# Fitting a nanobody to a DUF4258 protein

A protein surface that mixes charged and nonpolar groups poses a chemical problem: a partner must cover the greasy patches while compensating every polar group it takes away from water. The site considered here, on a DUF4258 domain-containing protein from the DPANN group, is such a surface. It runs from the end of a helix through a short loop into strands bearing acidic, basic and hydrophobic side chains.

Target sequence: MRKRIKYSLHAEKRMIERGISEEQIKQILEGPDFVKSEGSKRRAEKAIDERKIRIVYIEEENYIKIVTVF

Starting nanobody (VHH): QVQLVESGGGSVQAGGSLRLSCAASGNTLSNYTMGWFRQAPGKEREGVAALWGGTGSAYYADSVKGRFTVSLDNAKNTVYLQMNSLKPEDTALYYCAAYRSPEEEFALSPRQYNYWGQGTQVTVSA

Folding the sequences together gives this model.
Amino acid sequence: MRKRIKYSLHAEKRMIERGISEEQIKQILEGPDFVKSEGSKRRAEKAIDERKIRIVYIEEENYIKIVTVF
Amino acid sequence: QVQLVESGGGSVQAGGSLRLSCAASGNTLSNYTMGWFRQAPGKEREGVAALWGGTGSAYYADSVKGRFTVSLDNAKNTVYLQMNSLKPEDTALYYCAAYRSPEEEFALSPRQYNYWGQGTQVTVSA
Repeated sequence: MRKRIKYSLHAEKRMIERGISEEQIKQILEGPDFVKSEGSKRRAEKAIDERKIRIVYIEEENYIKIVTVF
Repeated sequence: QVQLVESGGGSVQAGGSLRLSCAASGNTLSNYTMGWFRQAPGKEREGVAALWGGTGSAYYADSVKGRFTVSLDNAKNTVYLQMNSLKPEDTALYYCAAYRSPEEEFALSPRQYNYWGQGTQVTVSA
């Protein structure tokens, strides 16, 4: 069962600023190069098209919330 | 310093279940991240699931979420992959892998893993 992805306002702003698409966020979540725990959050990263993209997210019972992107 | 041996592969009809085992020797798994990977003919090896040996917490590829479960039996030094609701596209050679990670960390990229088993075949017929 795939959880719905929600984006914080900060994450949406960073995605626009950096030209990062929702499709790239999904690619990171599906096949991350690394995922680490940071308290209640997780940090995932993946190299996509010669660019390392990192996300911080919280996995809740019914959804994944993207907190920031960098 | 870790040797990995997979077992439990076989043939099953679509909708069926299989449990793969990965017996580890040479070290306990508490400082390792364990991964399951699969490779179908003509395709690149892809990550399926990972488990950190310190807590048994896990991370799954979206394609298997809700169908596959990875778990650890510390007493047997063995990691399992329970595969339910199998589909023909799950047909592949399945590998167990490990890399040393003293802190909780997951990877679904094969390049991060230093130790590999020899693989066990899973075949799912329509």

All structures and binding changes here are computational predictions, not measurements. Residues are numbered sequentially along each chain, without an antibody numbering scheme. The starting nanobody, which the model cannot place reliably on the target, is the first running best.

## 1. p.Tyr99Leu

The mutation p.Tyr99Leu appears detrimental to predicted binding. It replaces an aromatic residue in the binder's CDR3 loop with a smaller aliphatic one. Neither version has a dependable binding mode, so contacts cannot explain the decline, and Tyr99 stays.

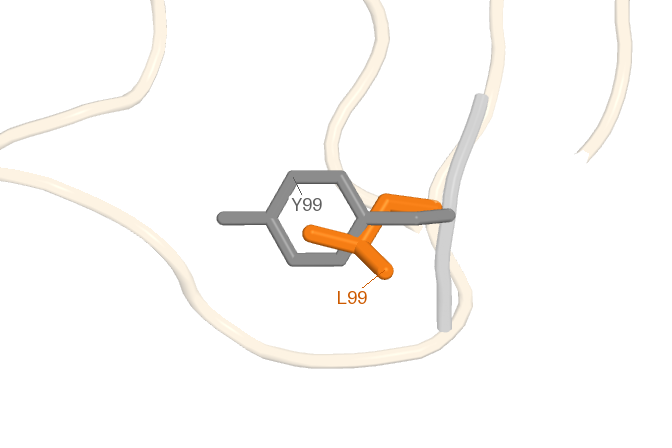
The p.Tyr99Leu site, with the old binder laid onto the new pose, the old side chain gray and the new one orange; target residues, blue in the close-ups, are too distant to appear here. These views use one predicted model apiece and draw its polar contacts as dashes; the text counts only contacts that most of the models share.

## 2. p.Ala107Ser

For p.Ala107Ser, the model expects binding to rise. A credible complex emerges, in which CDR3 residue Ser107 hydrogen-bonds to the backbone of target Asp33. The added hydroxyl may help settle the loop against this strand. This design becomes the running best.

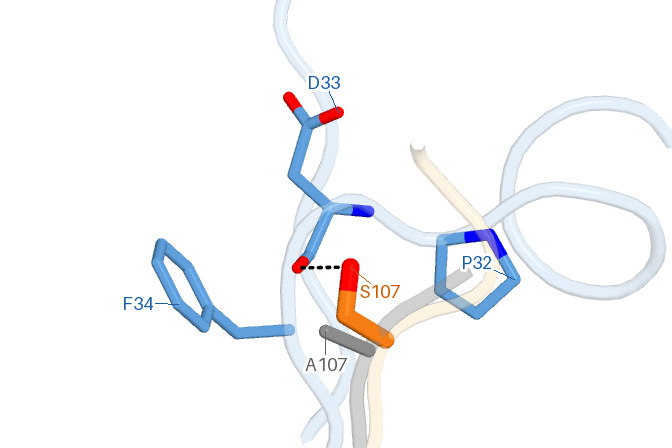
The p.Ala107Ser mutation beside target Pro32, Asp33 and Phe34.

## 3. p.Glu105Ser

Scored against the running best, p.Glu105Ser is predicted to bind worse. In CDR3, Glu105 lies against target Phe34 and Lys36 and forms a salt bridge with the lysine. Serine has neither the reach nor the charge for that role, which may be why the pose becomes uncertain. Glu105 is kept.

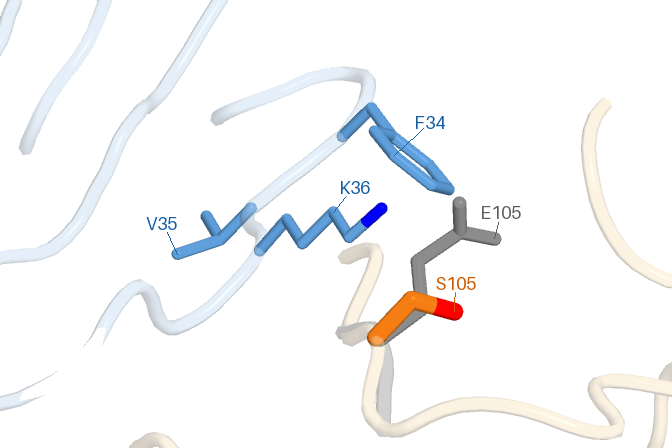
The p.Glu105Ser mutation with target Phe34, Val35 and Lys36.

## 4. p.Ser107Glu

In the model, p.Ser107Glu appears strongly detrimental to binding. The serine's hydrogen bond to the backbone of target Asp33 gives way to an unresolved binding mode. Repulsion between the new carboxylate and Asp33 is a plausible cause. Ser107 remains.

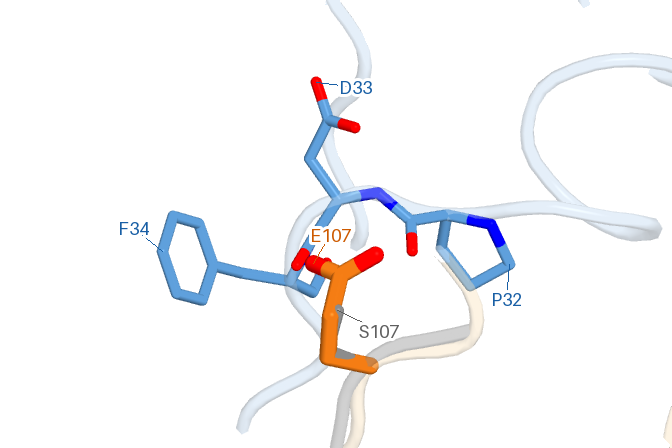
The p.Ser107Glu variant laid onto the earlier pose, near target Pro32, Asp33 and Phe34.

## 5. p.Arg111Lys

For p.Arg111Lys, the model expects binding to hold roughly level. Neither residue at this CDR3 position touches the target consistently, and the positive charge is conserved. The running best is unchanged.

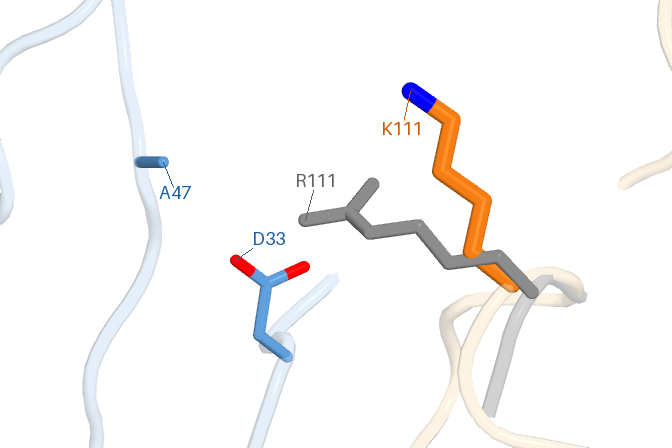
The p.Arg111Lys mutation with target Asp33 and Ala47.

## 6. p.Tyr59Ile

Against the running best, the p.Tyr59Ile variant has better predicted binding. In CDR2, Tyr59 hydrogen-bonds to the backbone of target Leu29 and rests on Pro32 and Val35. Isoleucine keeps only the Pro32 contact, and the nanobody shifts.

In the new pose, framework Asp62 forms a salt bridge with target Lys46, framework Lys65 hydrogen-bonds to the backbone of target Glu30, and binder Glu104 pairs backbone to backbone with target Ser37. The shift costs the hydrogen bonds from the backbone of binder Ala58 to target Arg42 and from binder Ser107 to target Asp33, along with the salt bridge from binder Lys65 to target Glu59. The gain probably reflects this overall reseating more than any single contact. Ile59 joins Ser107 in the running best.

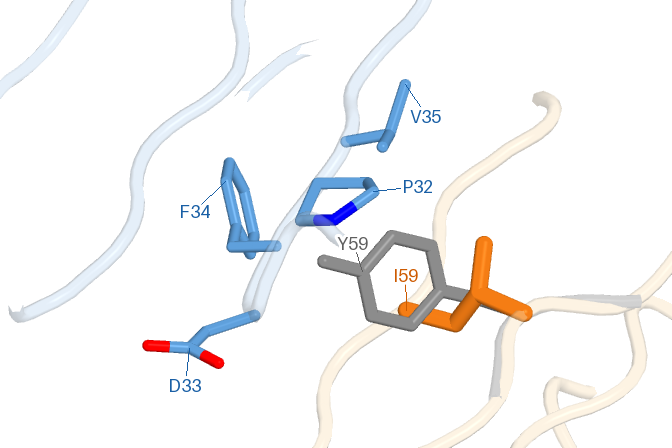
The p.Tyr59Ile mutation, with the old binder laid onto the new pose, beside target Pro32, Asp33, Phe34 and Val35.

## 7. p.Glu105Ser

Applied now alongside Ile59, p.Glu105Ser appears strongly detrimental to modelled binding. Glu105 still meets target Phe34 and pairs with Lys36 in the shifted pose, and serine again leaves no reliable complex. The glutamate evidently matters in both arrangements and is retained.

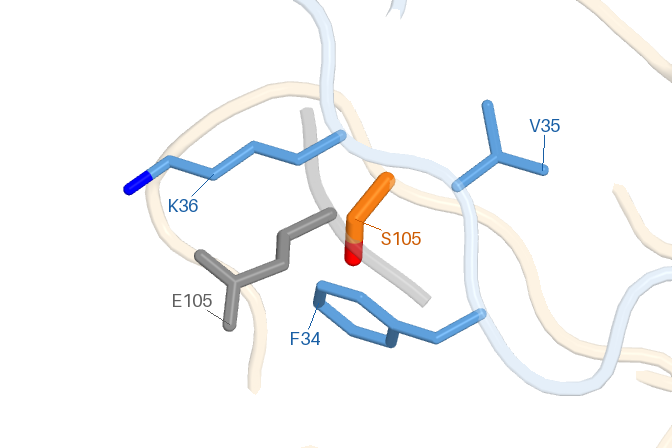
The p.Glu105Ser mutation in the Ile59 background, with target Phe34, Val35 and Lys36.

## 8. p.Glu104Asp

For p.Glu104Asp, the model expects binding to fall sharply. Besides its backbone pairing, CDR3 residue Glu104 makes a further hydrogen bond to target Ser37 and a salt bridge with Arg42. Aspartate preserves the charge but is one methylene shorter, and the pose is no longer well defined. Reach therefore seems to matter here, and Glu104 stays.

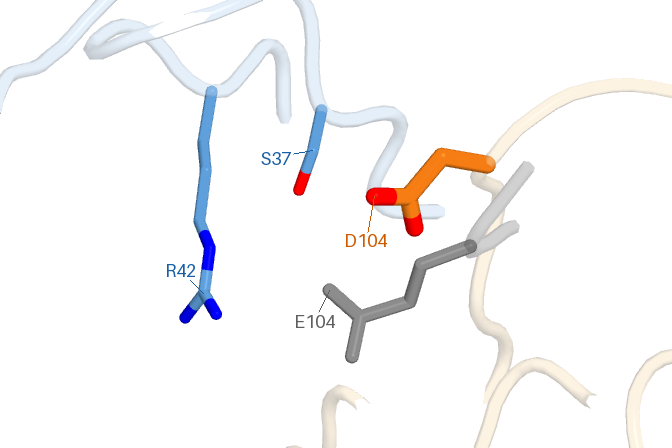
The p.Glu104Asp mutation with target Ser37 and Arg42.

## 9. p.Glu105Phe

The p.Glu105Phe variant is predicted to bind far worse than the running best. A phenyl ring could in principle cover target Phe34, but it cannot replace the glutamate's salt bridge with Lys36. The model finds no convincing placement, and the mutation is dropped.

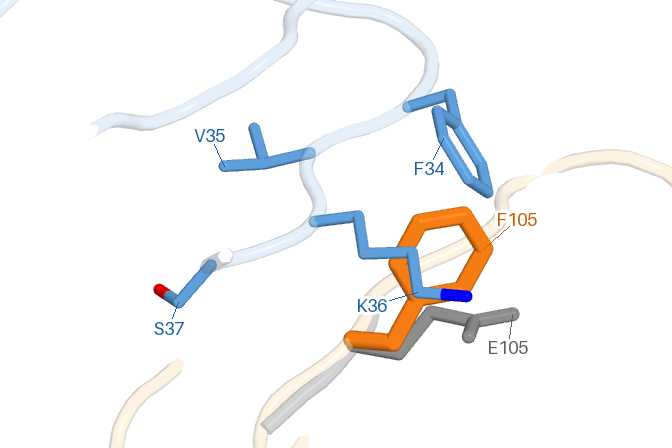
The p.Glu105Phe variant laid onto the earlier pose, near target Phe34, Val35, Lys36 and Ser37.

## 10. p.Phe106Asp

By prediction, p.Phe106Asp appears highly detrimental to binding. In CDR3, Phe106 pairs its backbone with target Val35 and also packs against that residue. With aspartate, the binding mode becomes uncertain, probably because a charged group is costly to bury against a nonpolar valine. The running best stands.

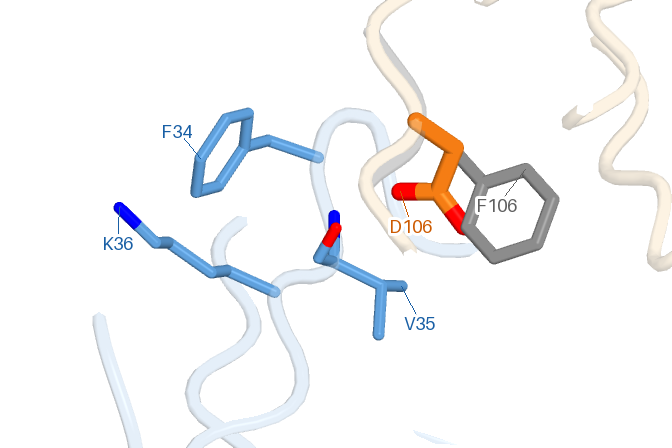
The p.Phe106Asp variant laid onto the earlier pose, near target Phe34, Val35 and Lys36.

## 11. p.Leu108Tyr

For p.Leu108Tyr, the model expects binding to fall steeply. Leu108, also in CDR3, sits against target Asp33, and their backbones are hydrogen-bonded. The tyrosine variant has no trustworthy pose, which suggests that its ring is too bulky for so close an approach. Leu108 is kept.

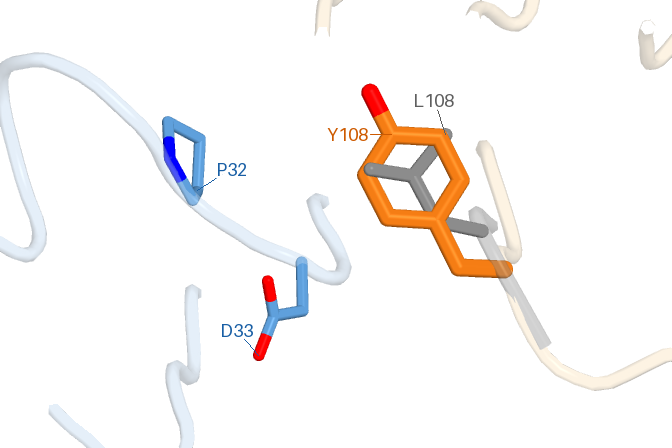
The p.Leu108Tyr variant laid onto the earlier pose, near target Pro32 and Asp33.

## 12. p.Phe106Met

Compared with the running best, p.Phe106Met is predicted to bind better. Methionine preserves both the backbone pairing and the packing with target Val35. Elsewhere, binder Ile59 gains contact with target Asp33, and binder Ser107 with target Phe34. A flexible side chain that is still hydrophobic may let the surfaces fit more closely. Met106 is carried forward with Ile59 and Ser107.

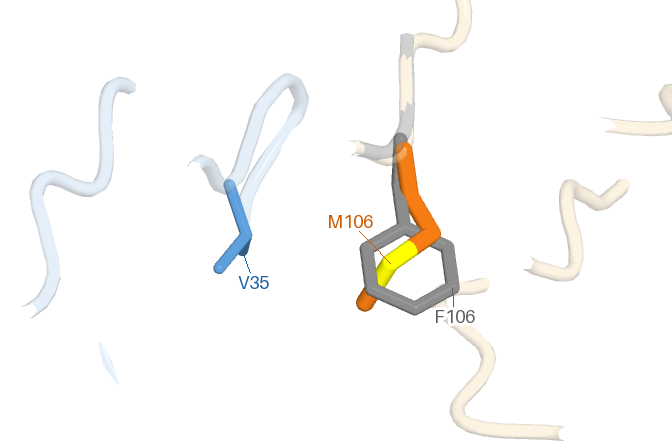
The p.Phe106Met mutation beside target Val35.

## 13. p.Glu105Tyr

The mutation p.Glu105Tyr appears detrimental to computed binding. Tyrosine still lies against target Phe34 and Lys36, but the salt bridge disappears, as does the contact between binder Ser107 and Phe34. Together with the serine and phenylalanine variants, this suggests that packing cannot substitute for the negative charge. Glu105 remains.

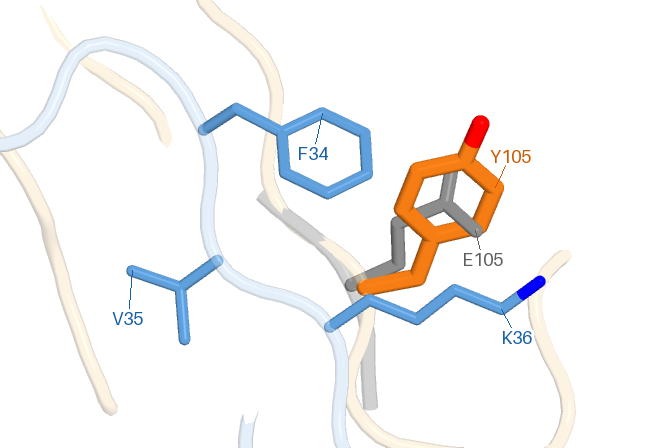
The p.Glu105Tyr mutation with target Phe34, Val35 and Lys36.

## 14. p.Leu108Val

For p.Leu108Val, the model expects binding to stay about the same. Valine maintains the leucine's backbone hydrogen bond and packing with target Asp33, so a smaller aliphatic residue seems sufficient. With no clear gain, the running best keeps Leu108.

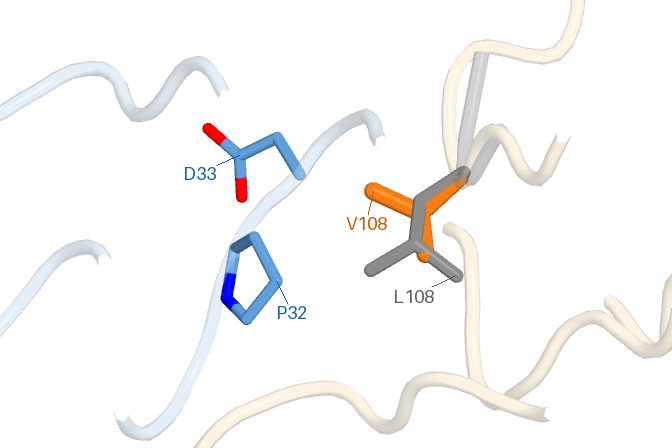
The p.Leu108Val mutation beside target Pro32 and Asp33.

## 15. p.Ser107Lys

Set against the running best, p.Ser107Lys has roughly equivalent predicted binding. Lysine touches target Phe34, as serine does. The hydroxyl thus seems dispensable in this pose, and the earlier glutamate result may owe more to charge than to length, although the backgrounds differ. Ser107 stays.

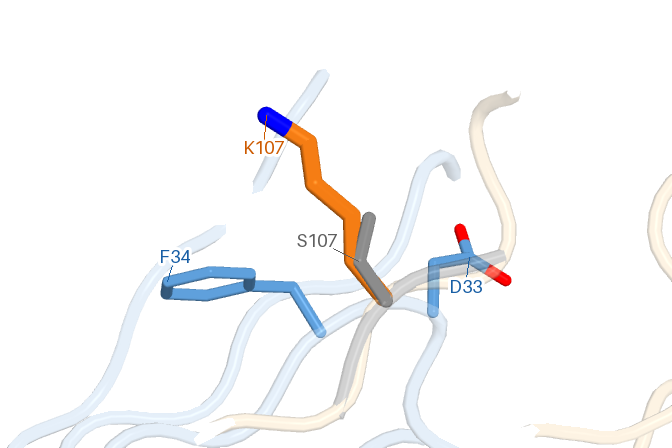
The p.Ser107Lys mutation with target Asp33 and Phe34.

## 16. p.Ile59Thr

In the model, p.Ile59Thr appears strongly detrimental to binding. Threonine still touches target Pro32 and adds a hydrogen bond to its backbone, but loses the isoleucine's packing against Asp33. The new bond apparently does not repay the loss of nonpolar surface. Ile59 is retained.

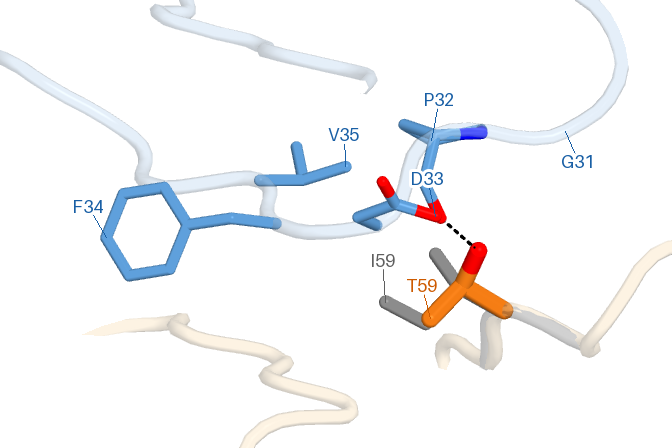
The p.Ile59Thr mutation with target Gly31, Pro32, Asp33, Phe34 and Val35.

## What the target asks of a binder

The best design overall is design 12, which combines p.Tyr59Ile, p.Phe106Met and p.Ala107Ser. Its predicted binding is far better than that of the starting nanobody, and its interface is modelled with moderate confidence.

Final nanobody: QVQLVESGGGSVQAGGSLRLSCAASGNTLSNYTMGWFRQAPGKEREGVAALWGGTGSAIYADSVKGRFTVSLDNAKNTVYLQMNSLKPEDTALYYCAAYRSPEEEMSLSPRQYNYWGQGTQVTVSA

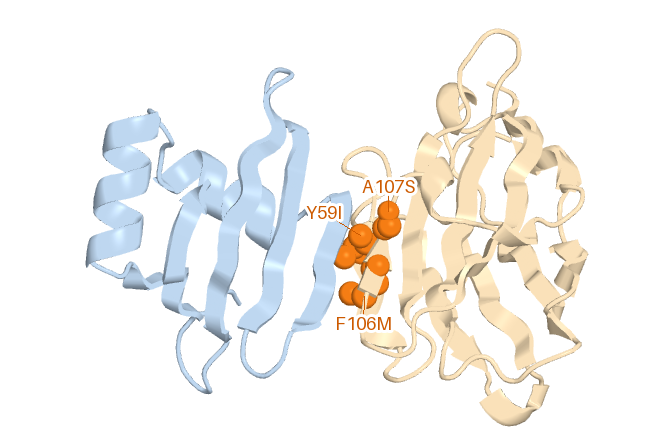
The final complex, with the target pale blue, the binder pale orange and the side chains changed by p.Tyr59Ile, p.Phe106Met and p.Ala107Ser as orange spheres.

The predictions favor a CDR3 that runs along the target strand, with binder residues 104, 106 and 108 pairing backbone to backbone with target Ser37, Val35 and Asp33, respectively. Its side chains follow the strand's chemistry and that of its neighbours: glutamate at 104 to reach Arg42, glutamate at 105 for Lys36, flexible and hydrophobic methionine at 106 for Val35, and leucine or valine at 108. Position 107, beside target Phe34, accepts serine or lysine.

Outside CDR3, the model prefers isoleucine at binder position 59, over target Pro32 and Asp33. Framework Asp62 and Lys65 add polar contacts with target Lys46 and Glu30, though neither position is tested by mutation.

The predictions argue against shortening Glu104, removing the charge at 105, placing an acid at 106 or 107, crowding 108 with tyrosine, or trading the nonpolar packing at 59 for a hydrogen bond.